The binder covered a patch of the FMN reductase (NADH) NtaB where loops meet neighbouring helices and strands. This surface offered aromatic side chains to pack against, backbone groups for hydrogen bonding, and several positively charged lysines and arginines.

Target sequence: MDVEAKKRALRMITYGLYVLTAADGDEVAAGTVNWLSQASFEPPLVMVGIKVGSHLHALIERTGAFAVNVLAADQKAIAQDFFRTTKVEDGKLSGHPFEPGPATGAPLLVELPAWWEARVVDKVARGDHTVYVAEVVEAGVRRPDAKPLVMWDTGWYYGG

Starting minibinder, 63 residues: RDELLDEFLAMSSDELETITEERYDELMAEFEANRDEYEDPGQAEMVEGHFETAREYLEEREQ

Folding the sequences together gives this model.
């Protein structure tokens, strides 16, 4: 396989950007991710690739649940805050207010325009990321007119 | 501290195109000094990807 061609071709995949969250009681994890897509209408399924060895991966393995928080186009700085190890201080998640999701308890970032909670129904654990397939069990929209953040517009990569 | 890294990560593609070798080296030293802020492997890899982009621009200008 032409390794350079594979790298360049895979970097042409377009992505949104999201903050995934998970909780197991008081233990919480969050991280900015881009390897997410819808996978079914009925049932409503999403798929997401999560790095093996991450705190998110450990919590999703233990609980089978997570939330997805949609970043708006003007929230690149919030995405950056979730590149770092997550800290819970003063009732905030790395400086950002949150509330527990009604179905899973996973943190919902109240500054972000939309969210959903999901429960894992299947997974593929064949590579350095686990692909979770999860059913959407709850969802909300705070700012229906917000434009979502597109990774192409940030200058960031994760892929290839 | 991590103010340099925050500024670096906020750079657009256009801003990265003008990065100097000296600036790159300064930023990389800052990242290495603060690696403990990125304990999660996936979080560190996103930052490393941004450095890879900057390296590619520097190499393009040298040829």
């Amino acid at each position: 396989m032409d390794v350079e061609a594979k790298k360049r071709a895979l970097r042409m995949i377009t992505y949104g950007l999201y903050v995934l969250t998970a909780a197991d009681g008081d233990e919480v994890a969050a991280g900015t991710v881009n390897w997410l897509s819808q996978a079914s209408f009925e049932p409503p399924l999403v798929m997401v690739g999560i790095k093996v060895g991450s705190h998110l991966h450990a919590l999703i393995e233990r609980t089978g649940a997570f939330a997805v928080n949609v970043l708006a186009a003007d929230q690149k700085a919030i995405a950056q805050d979730f590149f770092r190890t997550t800290k819970v201080e003063d009732g905030k998640l790395s400086g950002h207010p949150f509330e527990p999701g009604p179905a899973t308890g996973a943190p919902l970032l109240v500054e972000l325009p939309a969210w959903w909670e999901a429960r894992v129904v299947d997974k593929v654990a064949r590579g350095d990321h686990t692909v979770y397939v999860a059913e959407v069990v709850e969802a909300g929209v705070r700012r229906p007119d917000a434009k979502p953040l597109v990774m192409w517009d940030t200058g960031w990569y994760y892929g290839g | 501290r991590d103010e340099l890294l925050d500024e670096f990560l906020a750079m657009s593609s256009d801003e990265l195109e003008t990065i100097t070798e000296e600036r790159y080296d300064e930023l990389m030293a800052e990242f290495e000094a603060n690696r403990d802020e990125y304990e999660d492997p996936g979080q560190a890899e996103m930052v490393e990807g941004h450095f890879e982009t900057a390296r590619e621009y520097l190499e393009e200008r040298e040829q």

Binding was never measured; every structure and outcome here came from computational prediction.

## Mutant 1: E52D

E52D was predicted to make no real difference. In binder helix 4, Glu52 had formed salt bridges with target Lys7 and Arg11, whereas the shorter aspartate held no lasting contact. Those bridges apparently contributed little here, and the starting design remained the baseline.

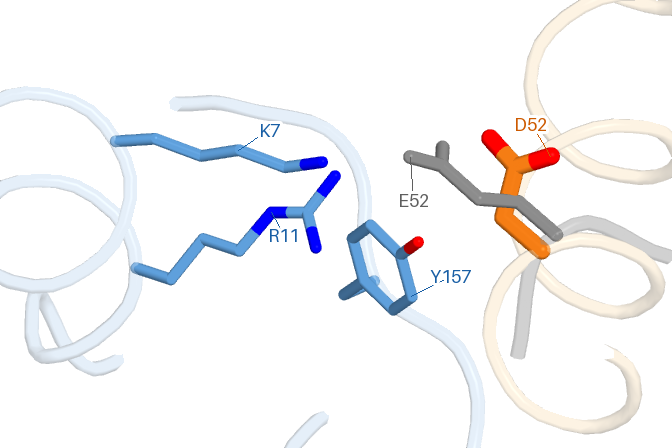
E52D near target Lys7, Arg11 and Tyr157, with the old side chain gray, the new one orange and target residues blue. Dashes in these pictures mark polar contacts in a single prediction; the discussion ignores those that don't recur across predictions.

## Mutant 2: Q43G

Q43G came out far ahead in the prediction. Gln43, in binder helix 4, had hydrogen-bonded to the backbone of target Ala30, Arg84 and Thr85 and rested against Phe83 and Arg84. Glycine instead made a backbone-to-backbone hydrogen bond with target Phe83, suggesting that removing the side chain let the main chains meet. Among other shifts, binder Glu39 traded its bond to target Thr85 for a hydrogen bond and salt bridge with Lys51. Q43G entered the baseline.

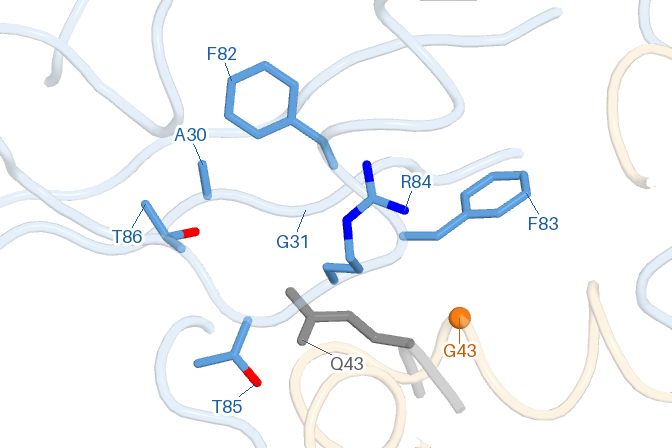
Q43G with target Ala30, Phe83, Arg84 and Thr85.

## Mutant 3: E39N

E39N was expected to hurt and was dropped. In binder helix 3, Glu39 had held target Lys51 through both its charge and its backbone. The shorter, neutral asparagine only grazed target Ser54, Phe83 and Thr85, so the lost charge pair was a plausible cause.

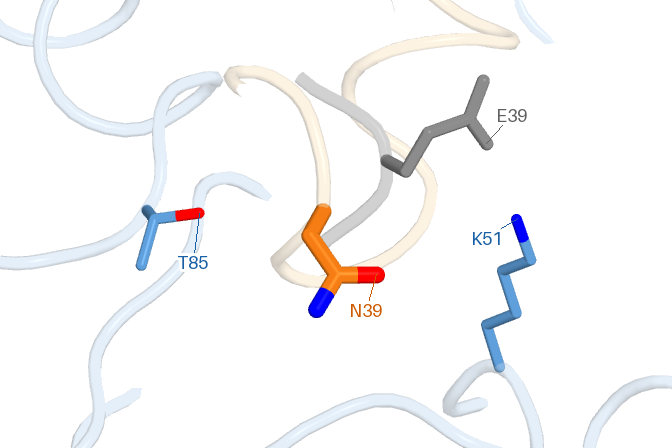
E39N beside target Lys51 and Thr85.

## Mutant 4: L9A

The L9A mutant was predicted to bind more weakly. Leu9, in binder helix 1, had leaned on target Gln80 and Phe83. Alanine kept the Gln80 contact and a backbone hydrogen bond to target Trp156 but fell short of Phe83, probably sacrificing useful hydrophobic packing. Leucine stayed.

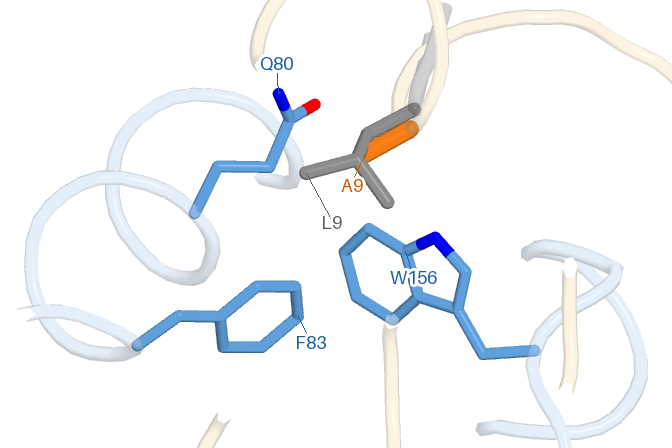
L9A with target Gln80, Phe83 and Trp156.

## Mutant 5: E45W

The predicted effect of E45W was negative. Like glutamate, tryptophan at this helix 4 position lay against target Tyr158, but it could not form the salt bridge to target Lys51. The large ring seemed a poor exchange for that charge, and binder Glu45 was retained.

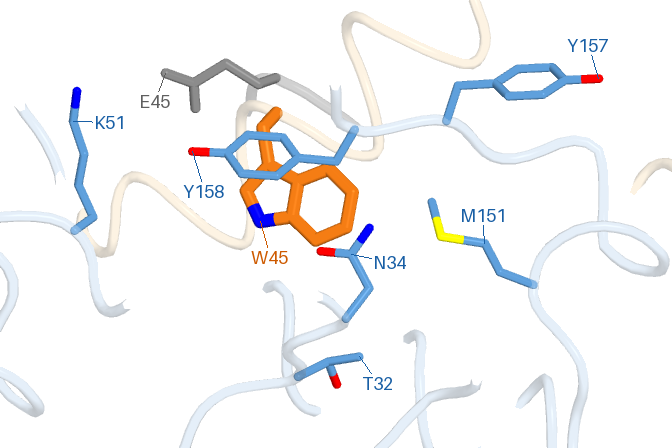
E45W near target Lys51 and Tyr158.

## Mutant 6: M46F

With M46F, the binder was predicted to bind more tightly. Met46, in helix 4, had touched target Phe83, Met151 and Tyr158. Phenylalanine kept these partners and also reached Leu17, Thr32, Asn34 and Trp156. Its broad, rigid ring probably filled this largely hydrophobic hollow better than flexible methionine. M46F joined Q43G in the baseline.

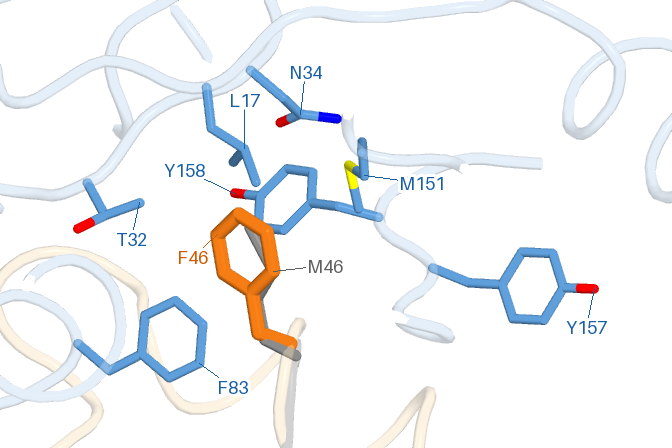
M46F among target Leu17, Thr32, Asn34, Phe83, Met151 and Tyr158.

## Mutant 7: P41S

P41S came out behind in the prediction. Pro41, in the binder loop before helix 4, had nestled against target Ala30, Gly31, Phe83 and Arg84. Serine replaced that packing with a hydrogen bond to the Phe83 backbone, and the contacts of neighbouring binder Asp40 shifted. Proline's ring may have both fitted the surface and steadied the loop. It stayed in the baseline.

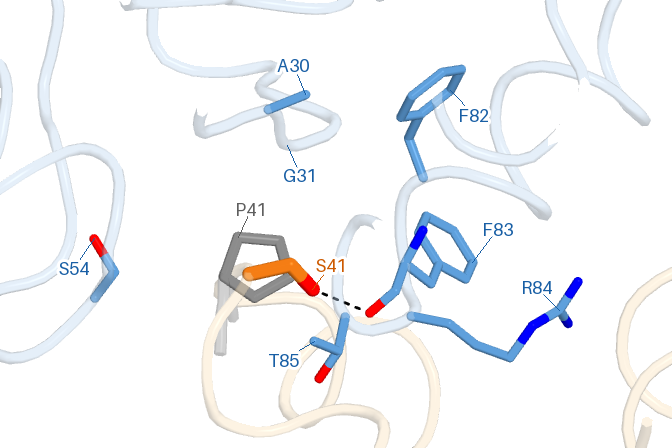
P41S with target Ala30, Gly31, Phe83 and Arg84.

## Mutant 8: E39Q

E39Q was predicted to be very harmful and was discarded. Glutamine has glutamate's length without its charge, and it made only glancing contact with target Lys51. As with E39N, binder Asp40 also lost backbone bonding to target Thr85. Together, the two amides suggested that the negative charge mattered, although the contacts did not clearly explain why glutamine cost more.

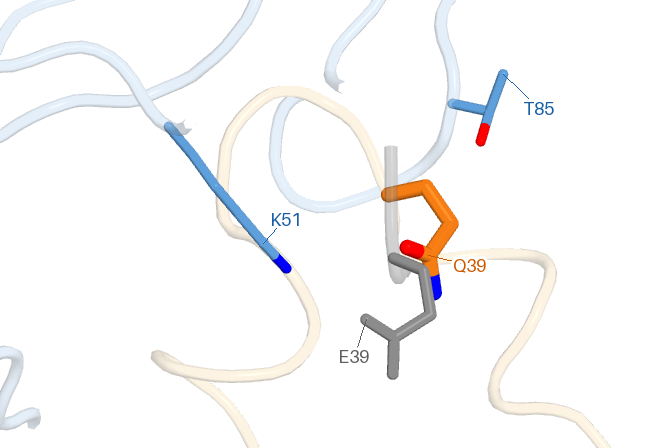
E39Q beside target Lys51 and Thr85.

## Mutant 9: P41N and H50M

Together, P41N and H50M were expected to hurt. Binder Asn41 hydrogen-bonded to the backbone of target Ala30, Phe82 and Arg84, but packed only against Gly31. In binder helix 4, His50 had bonded to the backbone of target Gly155 and rested on Trp156; methionine merely brushed both. Either mutation could have been responsible, and neither was kept.

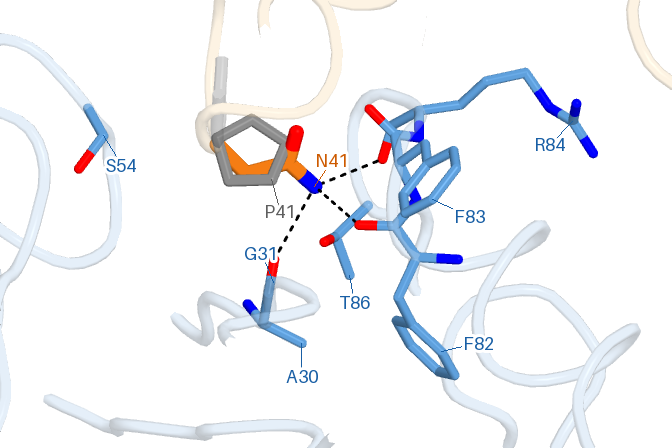
P41N with target Ala30, Gly31, Phe82 and Arg84.

## Mutant 10: Y38W

Y38W was predicted to be harmless, with no gain. In binder helix 3, tryptophan covered target Phe83 and Arg84 as tyrosine had, but lacked its hydrogen bond to Arg84. Aromatic packing therefore seemed sufficient. The baseline kept Tyr38.

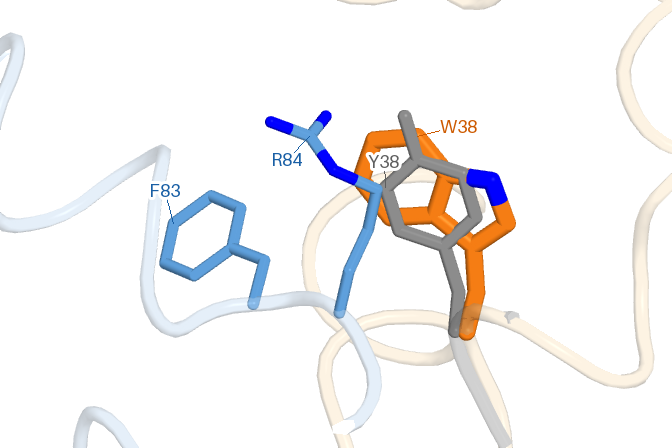
Y38W against target Phe83 and Arg84.

## Mutant 11: P41W

For P41W, the predicted effect was negative. Tryptophan gave up proline's contacts and settled against target Leu56, while binder Glu39 lost its salt bridge to target Lys51. The indole was probably too bulky for proline's niche, and the mutation was dropped.

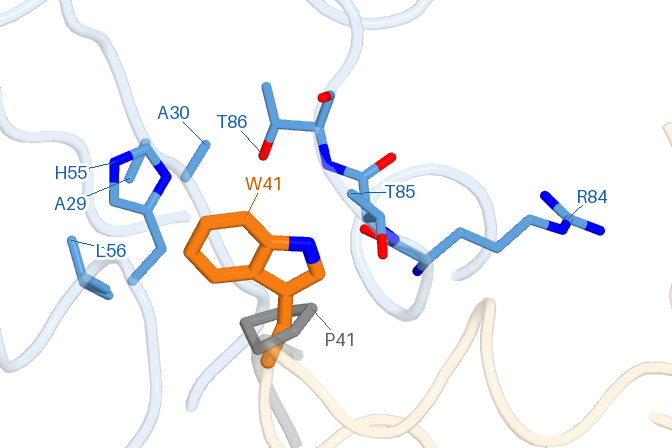
P41W near target Ala30, His55, Leu56 and Arg84.

## Mutant 12: M11T

M11T came out level in the prediction. Both side chains at this binder loop position only skimmed target Lys76 and Thr154, consistent with a peripheral role. The baseline was unchanged.

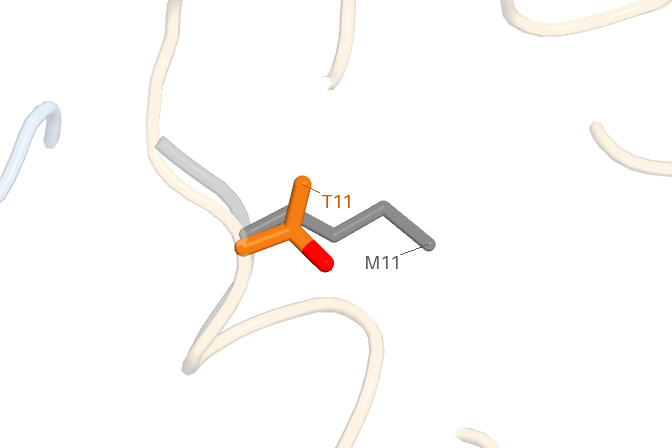
M11T, with no target residue close enough to be drawn.

## Mutant 13: D2S and E52D

The combination of D2S and E52D was expected to help, and both entered the baseline. Near the binder's N-terminus, neither Asp2 nor Ser2 held a lasting target contact. Binder Asp52 this time preserved the salt bridges to target Lys7 and Arg11, while binder Phe46 lost touch with target Trp156. These contacts did not explain the gain. E52D alone had been neutral, but on an earlier baseline, so neither mutation could take the credit.

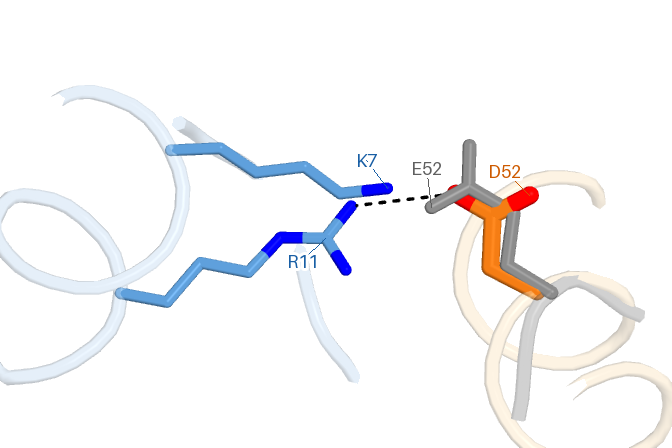
E52D with target Lys7 and Arg11.

## Mutant 14: L9F

The L9F mutant was predicted to bind much more weakly. Phenylalanine retained leucine's contacts, adding packing against target Trp156 and a backbone hydrogen bond to target Lys76. However, binder His50 lost its bond to target Gly155. The larger ring may have disturbed this shared corner of the interface, though the size of the penalty was unexplained. Leucine stayed.

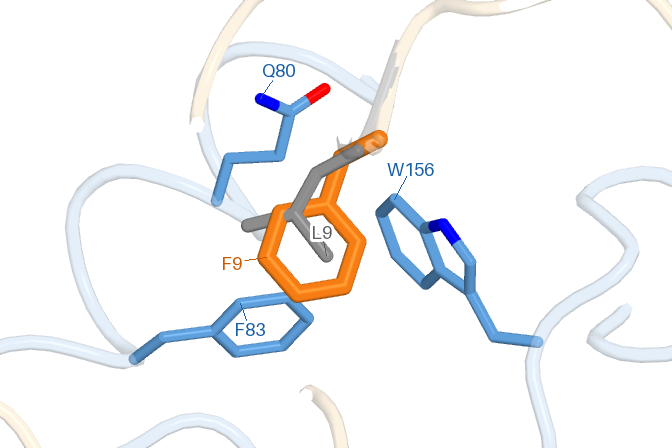
L9F with target Gln80, Phe83 and Trp156.

## Mutant 15: D6E

The predicted effect of D6E was neutral. In binder helix 1, glutamate preserved aspartate's backbone hydrogen bond to target Gln80 and salt bridge with Arg84, and added contacts with both. It also approached the negatively charged target Asp81, where repulsion may have offset those gains. The baseline kept Asp6.

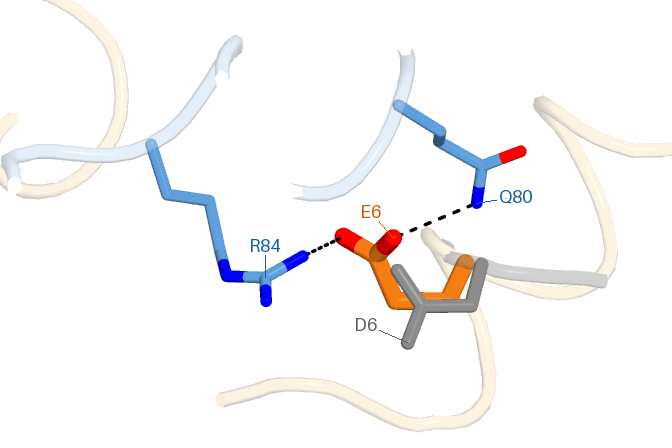
D6E beside target Gln80 and Arg84.

## Mutant 16: P41S

Repeated on the newer baseline, P41S was again predicted to be harmful and was dropped. Serine once more exchanged proline's packing for a hydrogen bond to the backbone of target Phe83, and binder Asp40 lost contact with target Ser54. This supported the idea that proline's shape suited the loop.

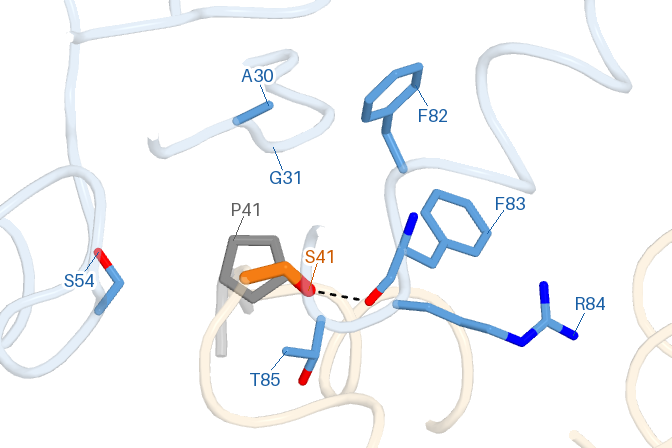
P41S with target Ala30, Gly31, Ser54, Phe83 and Arg84.

## Final design

The best design carried D2S, Q43G, M46F and E52D. It came out far ahead of the start in the prediction, with a confidently modelled interface.

Final sequence: RSELLDEFLAMSSDELETITEERYDELMAEFEANRDEYEDPGGAEFVEGHFDTAREYLEEREQ

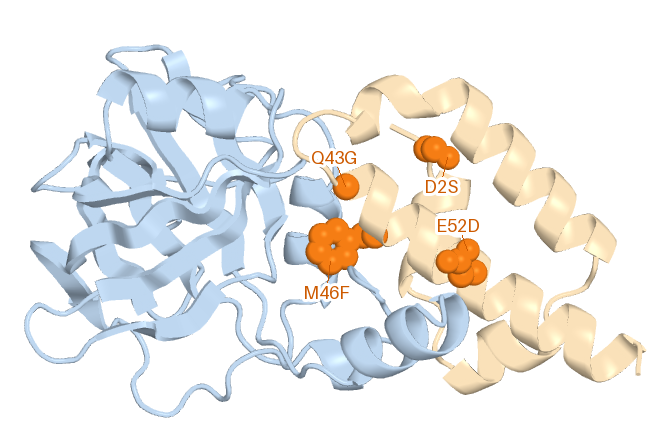
The final complex, with the target pale blue, the binder pale orange and side chains that differ from the start as orange spheres.

## What the target wanted

The predictions favoured an interface built around binder positions 38 to 46. Gly43 met the backbone of target Phe83, Phe46 occupied the hollow lined by target Leu17, Phe83, Met151 and Tyr158, and compact Pro41 lay against target Ala30 and Gly31. Glutamates at binder positions 39 and 45 paired with target Lys51, while position 38 accepted tyrosine or tryptophan. Outside this stretch, binder position 9 preferred medium-sized leucine to alanine or phenylalanine, and positions 6 and 52 tolerated either acidic residue.

The predictions argued against removing the charges facing target Lys51, keeping glutamine at binder position 43, or replacing binder Pro41 with a small polar or bulky residue. Extra contacts alone did not ensure tighter predicted binding, particularly when neighbouring interactions were lost.